# Worked mutants on an acetyltransferase surface

The target is a GNAT family N-acetyltransferase from *Maritimibacter*.

Target sequence: MRALRRLVRRGRVRVARRGPRVVGFIAVADGEVHGLYLEPGVRGRGVGHCLIADAQARADRLGLWAHAANHRARRFYAANGFRPTAIGDGNDERLTELRFEWERA

Starting binder, the first parent sequence: MEVDPELGITNFDPNGVTIYNMTDDPNSPQYDPEAQAFLAPAVQKMKEARRKIREALAALPPDASPEERDDAAAEVYDSLDYIVNPPDFLD

The two are predicted to dock like this:
């Protein structure tokens, strides 16, 4: 929570509102996506795409690590122009992780 | 997509979605108390996902293969009704 609060204070957290509801957020600092969260029930409404497109409008490059096991996140990033560029396991869970990168054409 | 750089707002009219900064400064034009109230429950969901993954891994034999560990984590991610890519800094 404290590290995320610091990102909020630095203007690094973007939030999505759809009508009367706040429905998700993305945390981006120095071209790195540090976190993504989308509420249940917003699938198929394009909220995730909107958050990523907003981040892409604000950066020339974006990168992130995601667990290989997180198939939903992987499909989401691939659908939004990210490509896998590296494999690792340097996370606390020692799970396979993939580096995803997007670059403005 | 329409960007307002002075307000830091991006509108996606076909989706009905507005993207803006989450700020804890109540004097900011983008200050939204509902966004502030959203943050803690969202972080709890991200911590819940991480906890469930760690519990699933702890239930495996100590000699479980990397593939077996990834498969156990995949079952947890598939069971969630929200989409999450948790950050390393949830602690």
């Amino acid at each position: 929570m404290r590290a995320l609060r610091r990102l909020v204070r630095r203007g690094r957290v973007r939030v999505a509102r759809r009508g009367p509801r706040v429905v998700g957020f993305i945390a981006v600092a120095d071209g790195e996506v540090h976190g993504l969260y989308l509420e249940p029930g917003v699938r198929g409404r394009g909220v995730g795409h909107c958050l990523i497109a907003d981040a892409q409008a604000r950066a020339d490059r974006l990168g992130l690590w995601a667990h290989a096991a997180n198939h939903r996140a992987r499909r989401f990033y691939a659908a939004n122009g990210f490509r896998p560029t590296a494999i690792g396991d340097g996370n606390d869970e020692r799970l396979t992780e993939l580096r995803f990168e997007w670059e403005r054409a | 997509m329409e960007v307002d750089p002075e307000l830091g707002i991006t509108n996606f009219d076909p989706n009905g979605v507005t993207i803006y900064n989450m700020t804890d400064d109540p004097n900011s034009p983008q200050y939204d108390p509902e966004a502030q109230a959203f943050l803690a429950p969202a972080v709890q969901k991200m911590k819940e996902a991480r906890r469930k993954i760690r519990e699933a891994l702890a239930a495996l034999p100590p000699d479980a293969s990397p593939e077996e560990r990834d498969d156990a984590a995949a079952e947890v991610y598939d069971s969630l009704d929200y989409i999450v890519n948790p950050p390393d800094f949830l602690d």

Every structure here is a computed model, and every verdict on binding is derived from such models, not from a measurement.

## The first helix and the loops around strand 3

**Problem.** Does M22G/F38Y confer improved recognition of the target?

**Solution.** No; predicted recognition is unaffected, and the parent sequence stays. In the loop after strand 3, the binder's Met22 rests on target Val8, Val13 and Val15, and its backbone pairs with that of Val13. Gly22 keeps only the pairing. In the first helix, Tyr38 retains all of Phe38's contacts (target Val22, Val23, Gly24, Tyr37 and Glu39) and adds hydrogen bonds to the backbone of Val23 and Gly24. The polar gain may offset the hydrophobic loss.

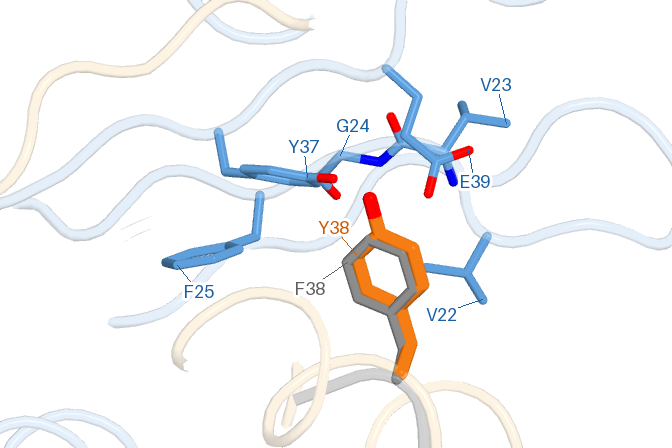
Close-up of F38Y (old side chain gray, new one orange) with target Val22, Val23, Gly24, Phe25, Tyr37 and Glu39 in blue. Here and below, any dashes link polar atoms that lie close in one sampled model; a bond that most other predictions lack is treated as absent in the text.

**Problem.** Does G16Y/D24K reduce the binder's affinity for the target?

**Solution.** No, the prediction leaves it as it is, and the parent sequence is kept. Gly16, in strand 3, only brushes target Arg17, Arg18 and Gly19; Tyr16 gains a backbone-to-backbone hydrogen bond with Gly19. In the next loop, Asp24 lies near target Val8 and Arg9, while Lys24 lies near Arg5. A lysine beside arginines looks unpromising on charge, but both residues make only marginal contact, which probably limits the effect.

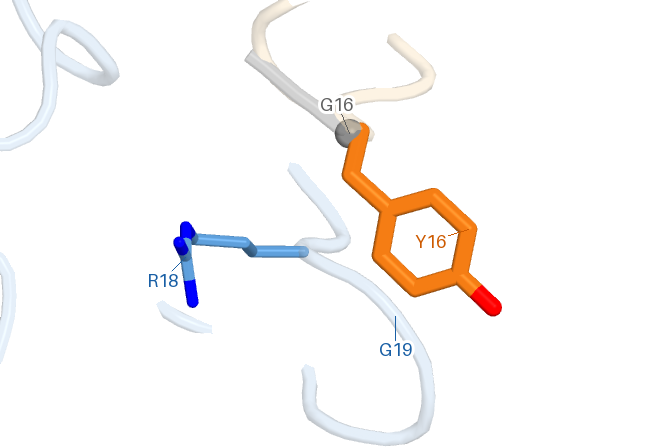
Close-up of G16Y with target Arg18 and Gly19.

## Strand 3, its leading loop, and strand 4

**Problem.** N15W/D70H: a good idea or a bad idea for binding?

**Solution.** Neither, really; predicted binding holds steady and the parent sequence remains. Asn15, in the loop before strand 3, has a backbone hydrogen bond to target Arg18, a side-chain bond to the backbone of Arg45, and contact with Cys50. Trp15 gives up both bonds and lies against Gly46, His49 and Cys50. In the second helix, Asp70 loses its hydrogen bonds to target Thr96, and His70 touches Ala68 and Ala69 instead. Broader contact from the large aromatic ring may compensate for the lost polar bonds.

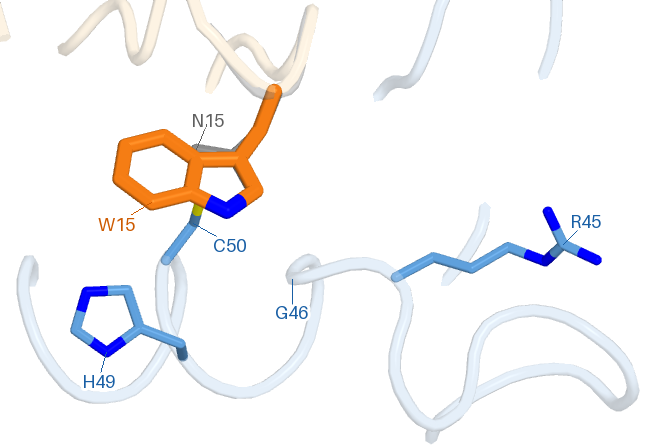
Close-up of N15W with target Arg45, Gly46, His49 and Cys50.

**Problem.** Comment on whether N15D/I19V favours or disfavours binding to the target.

**Solution.** It is predicted to do neither, so the parent sequence stands. Asp15 keeps the backbone bond to target Arg18 and the contact with Cys50 but loses the side-chain bond to the backbone of Arg45. In strand 3, Val19 meets the same target residues as Ile19: Arg14, Ala16, Cys50, Leu51 and Asp54. Its backbone also gains a bond to Arg14. Valine and isoleucine are both compact and hydrophobic, which probably explains why the contacts survive.

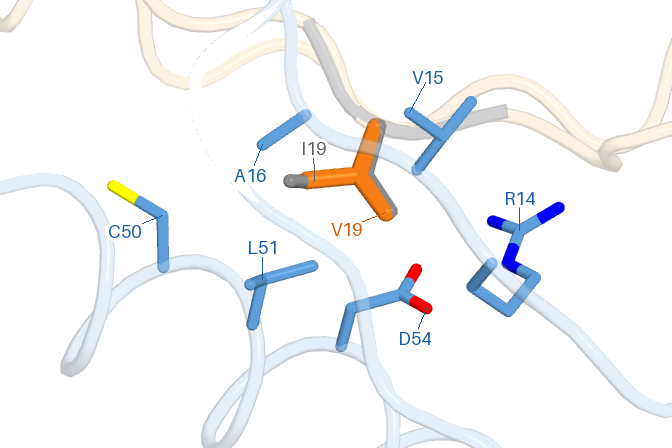
Close-up of I19V with target Arg14, Val15, Ala16, Cys50, Leu51 and Asp54.

**Problem.** Does I19V/I83F confer improved recognition of the target?

**Solution.** Yes, recognition is predicted to improve, and both mutations enter the parent sequence. Ile83, in strand 4, touches only target Leu38. Phe83 keeps the backbone pairing with Leu38 and spreads over Leu36, Leu38, Arg43, Ala73 and Phe76. Val19 again holds the same contacts as Ile19. The larger hydrophobic ring is the likelier source of the gain, since I19V made no difference alongside N15D, but I83F is never tested alone.

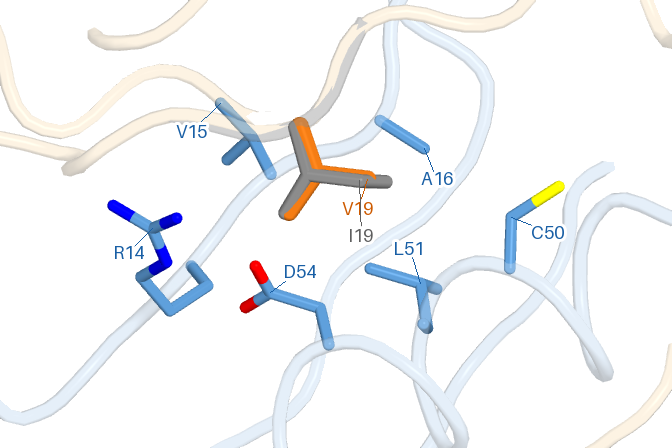
Close-up of I19V with target Arg14, Val15, Ala16, Cys50, Leu51 and Asp54.

## The two helices

**Problem.** Does T23F/Y77A reduce the binder's affinity for the target?

**Solution.** Yes, it is predicted to reduce it, and neither mutation is kept. The binder's Tyr77, in the second helix, hydrogen-bonds to target His67 and lies against His67, Ala69 and Asn70. Ala77 reaches none of them. Thr23, in the loop after strand 3, merely brushes target Val8, and Phe23 finds no lasting contact. Losing an aromatic ring and its hydrogen bond is the likelier cause, though the two mutations are not separated.

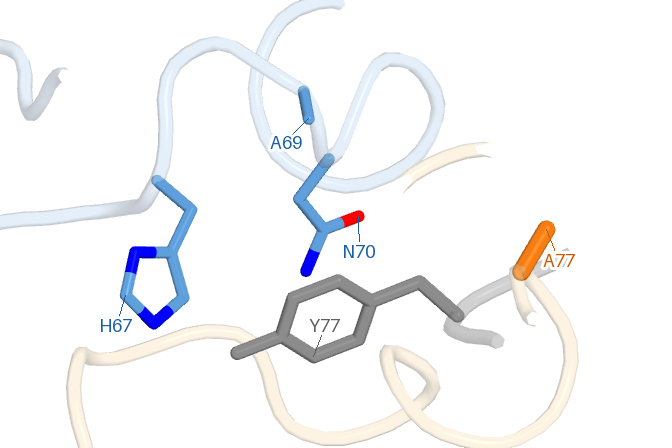
Close-up of Y77A with target His67, Ala69 and Asn70.

**Problem.** D24N/F38D: a good idea or a bad idea for binding?

**Solution.** A bad idea; predicted binding drops, and the parent sequence is retained. Phe38 covers target Val22, Val23, Gly24, Tyr37 and Glu39, whereas Asp38 touches only Val22. Asn24 remains at the margin, near target Arg5, Val8 and Arg9. A small charged group probably suits this largely hydrophobic patch poorly. Tyrosine at position 38, which keeps the ring, came without a predicted loss, but D24N may contribute here.

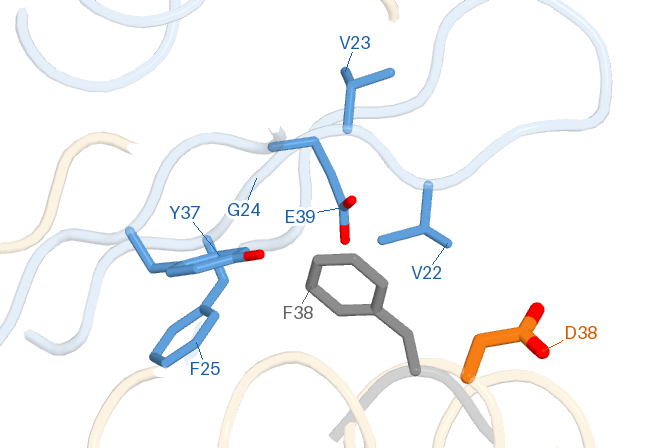
Close-up of F38D with target Val22, Val23, Gly24, Phe25, Tyr37 and Glu39.

## The end of helix 2 and the C-terminal loop

**Problem.** Comment on whether D78E/P87G favours or disfavours binding to the target.

**Solution.** It is predicted to do neither, and the parent sequence is unchanged. At the end of the second helix, Asp78 has a backbone hydrogen bond to target Arg72. Glu78 keeps it and adds a side-chain salt bridge to the same arginine. In the C-terminal loop, Pro87 rests on target Gly35, while Gly87 only grazes His34 and Gly35. The added charge pairing may be balanced by the thinner contact at position 87.

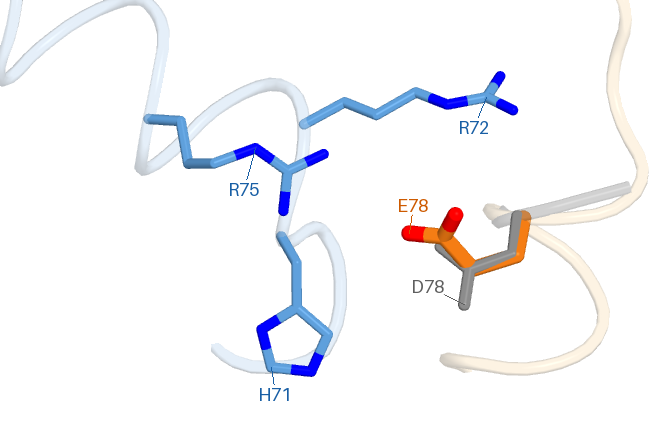
Close-up of D78E with target His71, Arg72 and Arg75.

**Problem.** Does M22A/P86E confer improved recognition of the target?

**Solution.** Yes, predicted recognition improves, and both mutations join the parent sequence. Pro86, in the C-terminal loop, only brushes target His34. Glu86 hydrogen-bonds to the side chains of target His67 and Asn70 and to the backbone of His67, and also rests on His67. Ala22 keeps its backbone pairing and contact with target Val13 but leaves Val8 and Val15. The new polar bonds offer a plausible reason for the gain, though the pair is never split.

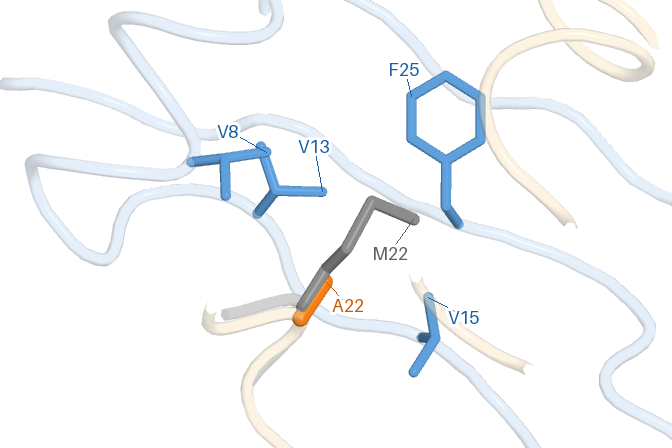
Close-up of M22A with target Val8, Val13, Val15 and Phe25.

## Strand 4, its neighbours and the tail

**Problem.** Does A42G/N85H reduce the binder's affinity for the target?

**Solution.** No, the prediction leaves it as is, and the parent sequence stays. Ala42, in the first helix, sits on target Phe25 and Tyr37, which Gly42 barely reaches. In strand 4, His85 keeps Asn85's backbone pairing with target Leu36 and its side-chain bond to target Tyr77. It adds a bond to the backbone of Trp65 and contacts with Leu36, Leu64 and Ala66. The larger side chain's gains may be offset by the loss at position 42.

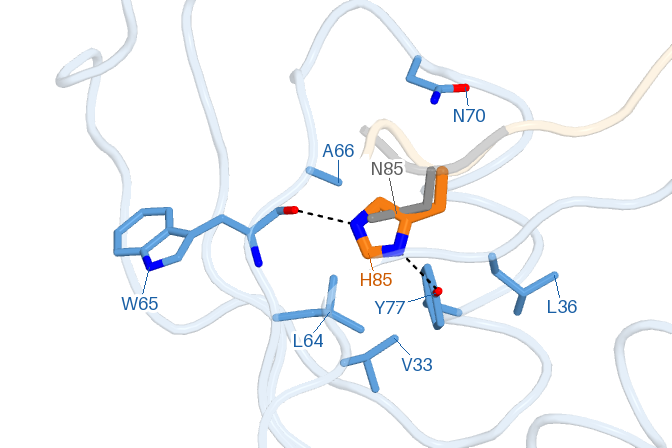
Close-up of N85H with target Val33, Leu36, Leu64, Trp65, Ala66, Asn70 and Tyr77.

**Problem.** Y82F/D88S: a good idea or a bad idea for binding?

**Solution.** Neither; predicted binding holds steady, with no change to the parent sequence. Phe82, in the loop before strand 4, keeps Tyr82's contacts with target Tyr37 and Pro40, as expected when the aromatic ring is preserved. In the C-terminal loop, Asp88 pairs with target His34 through its backbone and also hydrogen-bonds through its side chain; Ser88 loses all contact. The contacts do not explain why that loss carries no predicted cost.

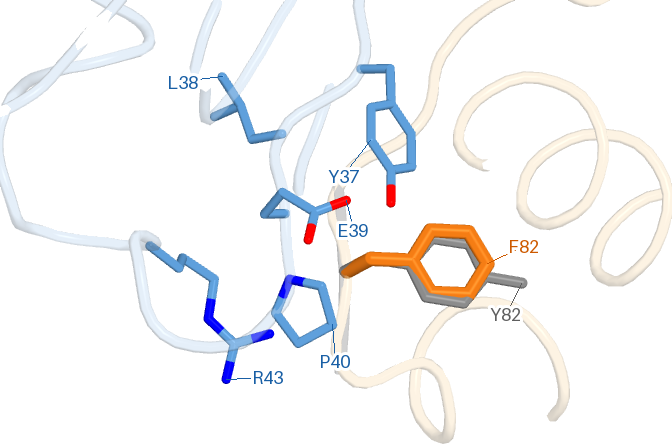
Close-up of Y82F with target Tyr37, Leu38, Glu39, Pro40 and Arg43.

**Problem.** Comment on whether A40P/D88S favours or disfavours binding to the target.

**Solution.** It is predicted to do neither, so the parent sequence is kept. Ala40, in the first helix, hardly meets target Met1, while Pro40 rests against it. This time Ser88 keeps both the backbone pairing and the side-chain hydrogen bond with target His34, losing only some closer contact. Serine is polar, like aspartate, which may be why the bonding can persist.

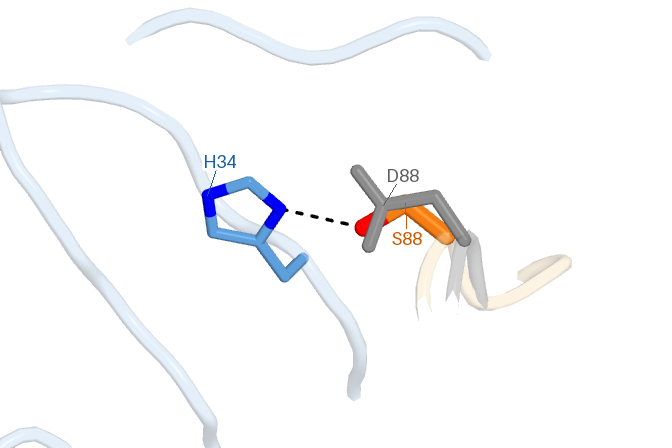
Close-up of D88S with target His34.

**Problem.** Does E34A/N85H confer improved recognition of the target?

**Solution.** No; predicted recognition is unaffected, and the parent sequence stands. Glu34, in the first helix, forms a salt bridge with target Arg17. Ala34 cannot, and the binder's Asp32 loses its own salt bridge to that arginine as well. His85 again bonds to the backbone of target Trp65 and touches Leu64 and Ala66. Those additions may make up for the missing charge pairing.

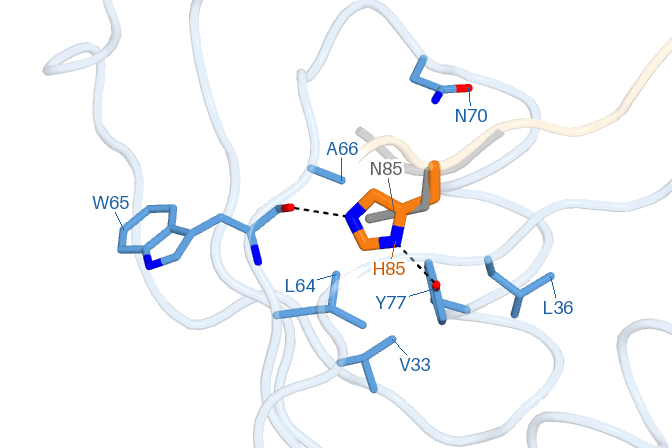
Close-up of N85H with target Val33, Leu36, Leu64, Trp65, Ala66, Asn70 and Tyr77.

## Strand 3 again, with helix 2

**Problem.** Does V19Y/D88S reduce the binder's affinity for the target?

**Solution.** Yes, it is predicted to reduce it, and the parent sequence is retained. Val19 contacts target Arg14, Ala16, Cys50, Leu51 and Asp54; Tyr19 loses Arg14 and Asp54. Nearby, the binder's Gly8 and Thr10 lose hydrogen bonds to those same two residues. Ser88 keeps its bonds to target His34. Tyrosine is probably too bulky here, and V19Y is the likelier culprit because D88S carried no predicted loss in two other pairs.

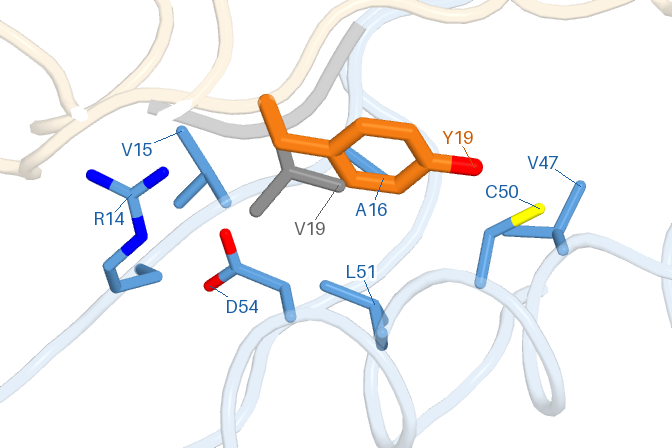
Close-up of V19Y with target Arg14, Val15, Ala16, Val47, Cys50, Leu51 and Asp54.

**Problem.** P66L/N85H: a good idea or a bad idea for binding?

**Solution.** Neither; predicted binding holds steady and the parent sequence remains. Pro66, in the second helix, touches nothing on the target, whereas Leu66 reaches Leu95, a hydrophobic match. His85 makes its familiar additions at target Trp65, Leu64 and Ala66. Against this, the binder's Glu34 loses its salt bridge to target Arg17, and Tyr77 and Glu86 lose some contact with His67, which may cancel the gains.

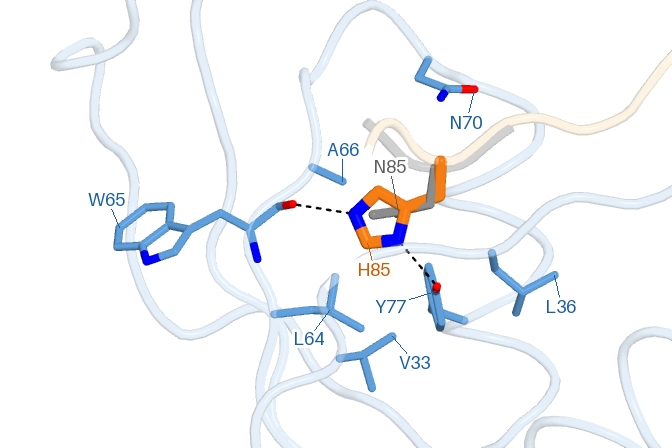
Close-up of N85H with target Val33, Leu36, Leu64, Trp65, Ala66, Asn70 and Tyr77.

**Problem.** Comment on whether Y20E/A35L favours or disfavours binding to the target.

**Solution.** It is predicted to disfavour binding, and neither mutation is kept. Tyr20, in strand 3, pairs by backbone with target Val15, lies on Val15 and Arg17, and hydrogen-bonds to Arg17. Glu20 keeps the pairing and forms a salt bridge with Arg17 but loses the ring's contacts. In the first helix, Leu35 adds target Val22 to Ala35's contact with Val15. The salt bridge may not repay the lost aromatic surface, though A35L could share the blame.

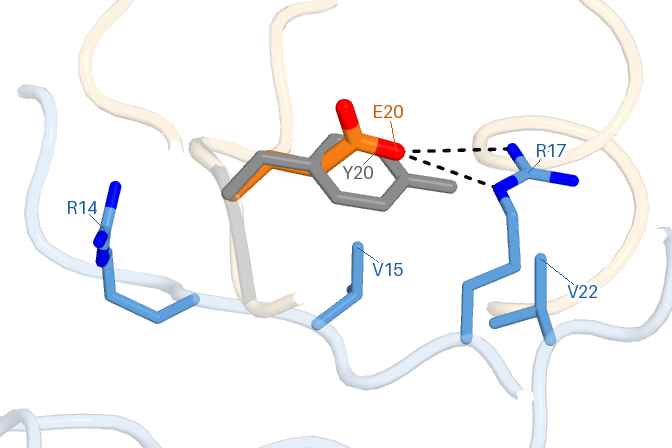
Close-up of Y20E with target Arg14, Val15, Arg17 and Val22.

**Problem.** Does Y20F/A73M confer improved recognition of the target?

**Solution.** No; predicted recognition is unaffected, and the parent sequence stays. Phe20 keeps the backbone pairing and the contacts with target Val15 and Arg17, losing only the hydrogen bond to Arg17. In the second helix, Met73 keeps Ala73's contact with target Leu95 and adds His67 and Ala69. Retaining the aromatic ring probably matters more at position 20 than the hydroxyl, although Met73 may help to cover the loss.

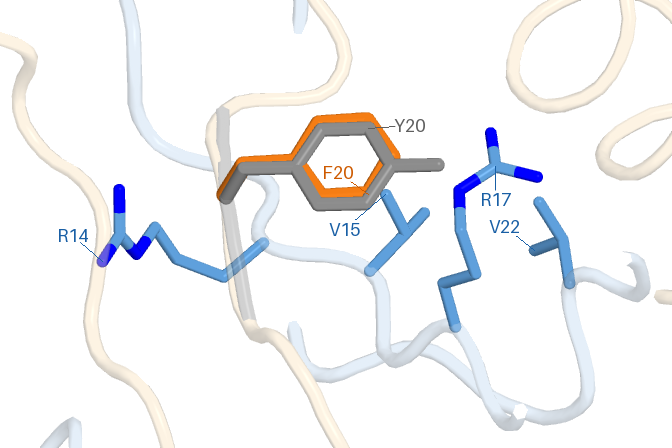
Close-up of Y20F with target Arg14, Val15, Arg17 and Val22.

**Problem.** Does M1K/V19I reduce the binder's affinity for the target?

**Solution.** No, the prediction leaves it as is, and the parent sequence is unchanged. Met1, at the start of the binder, rests on target Ala53, which Lys1 barely meets. Ile19 touches the same five target residues as Val19. The similar size and hydrophobicity of the two side chains probably account for the steady result, with Met1 contributing little.

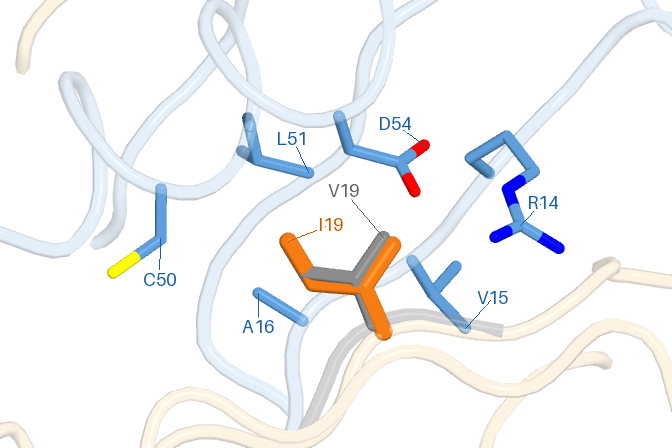
Close-up of V19I with target Arg14, Val15, Ala16, Cys50, Leu51 and Asp54.

## The best design

The best design is the parent sequence carrying I19V, I83F, M22A and P86E. It is predicted to bind better than the starting binder.

Final binder: MEVDPELGITNFDPNGVTVYNATDDPNSPQYDPEAQAFLAPAVQKMKEARRKIREALAALPPDASPEERDDAAAEVYDSLDYFVNEPDFLD

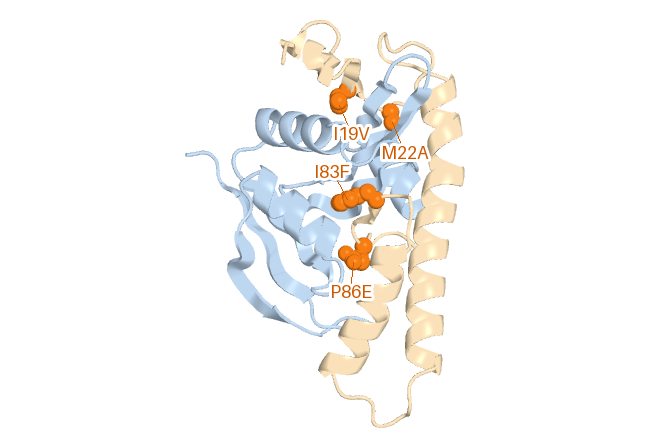
The whole final complex, with the target pale blue, the binder pale orange, and the side chains that differ from the start shown as orange spheres.

## What this target wants from a binder

The predictions favor hydrophobic and aromatic side chains at a few central positions, with polar groups where the target offers partners. Position 19 calls for a compact hydrophobic residue: valine and isoleucine look interchangeable, while tyrosine is probably too large. Position 83 seems to reward phenylalanine, which spreads over target Leu36, Leu38, Ala73 and Phe76, though its benefit was seen only together with I19V.

Aromatic rings look worth keeping at positions 20, 38 and 77. At 20 and 38, exchanging tyrosine and phenylalanine was tolerated, while the mutants with an acidic residue there fared worse. At 77, the mutant with alanine lost ground. Each of those losses came with a second mutation, so the lesson is probable, not proven.

Glutamate at position 86 is a promising partner for target His67 and Asn70, but its gain is shared with M22A. Position 22 tolerates small residues, perhaps because its backbone pairing with target Val13 persists.

Added contacts are no guarantee of a better prediction. Histidine at position 85 gained several in three different pairs without any predicted improvement, and the extra salt bridge from glutamate at 78 brought none either. The main things to avoid are acidic residues in place of the aromatic rings at 20 and 38, a bulky ring at 19, and the loss of the ring at 77.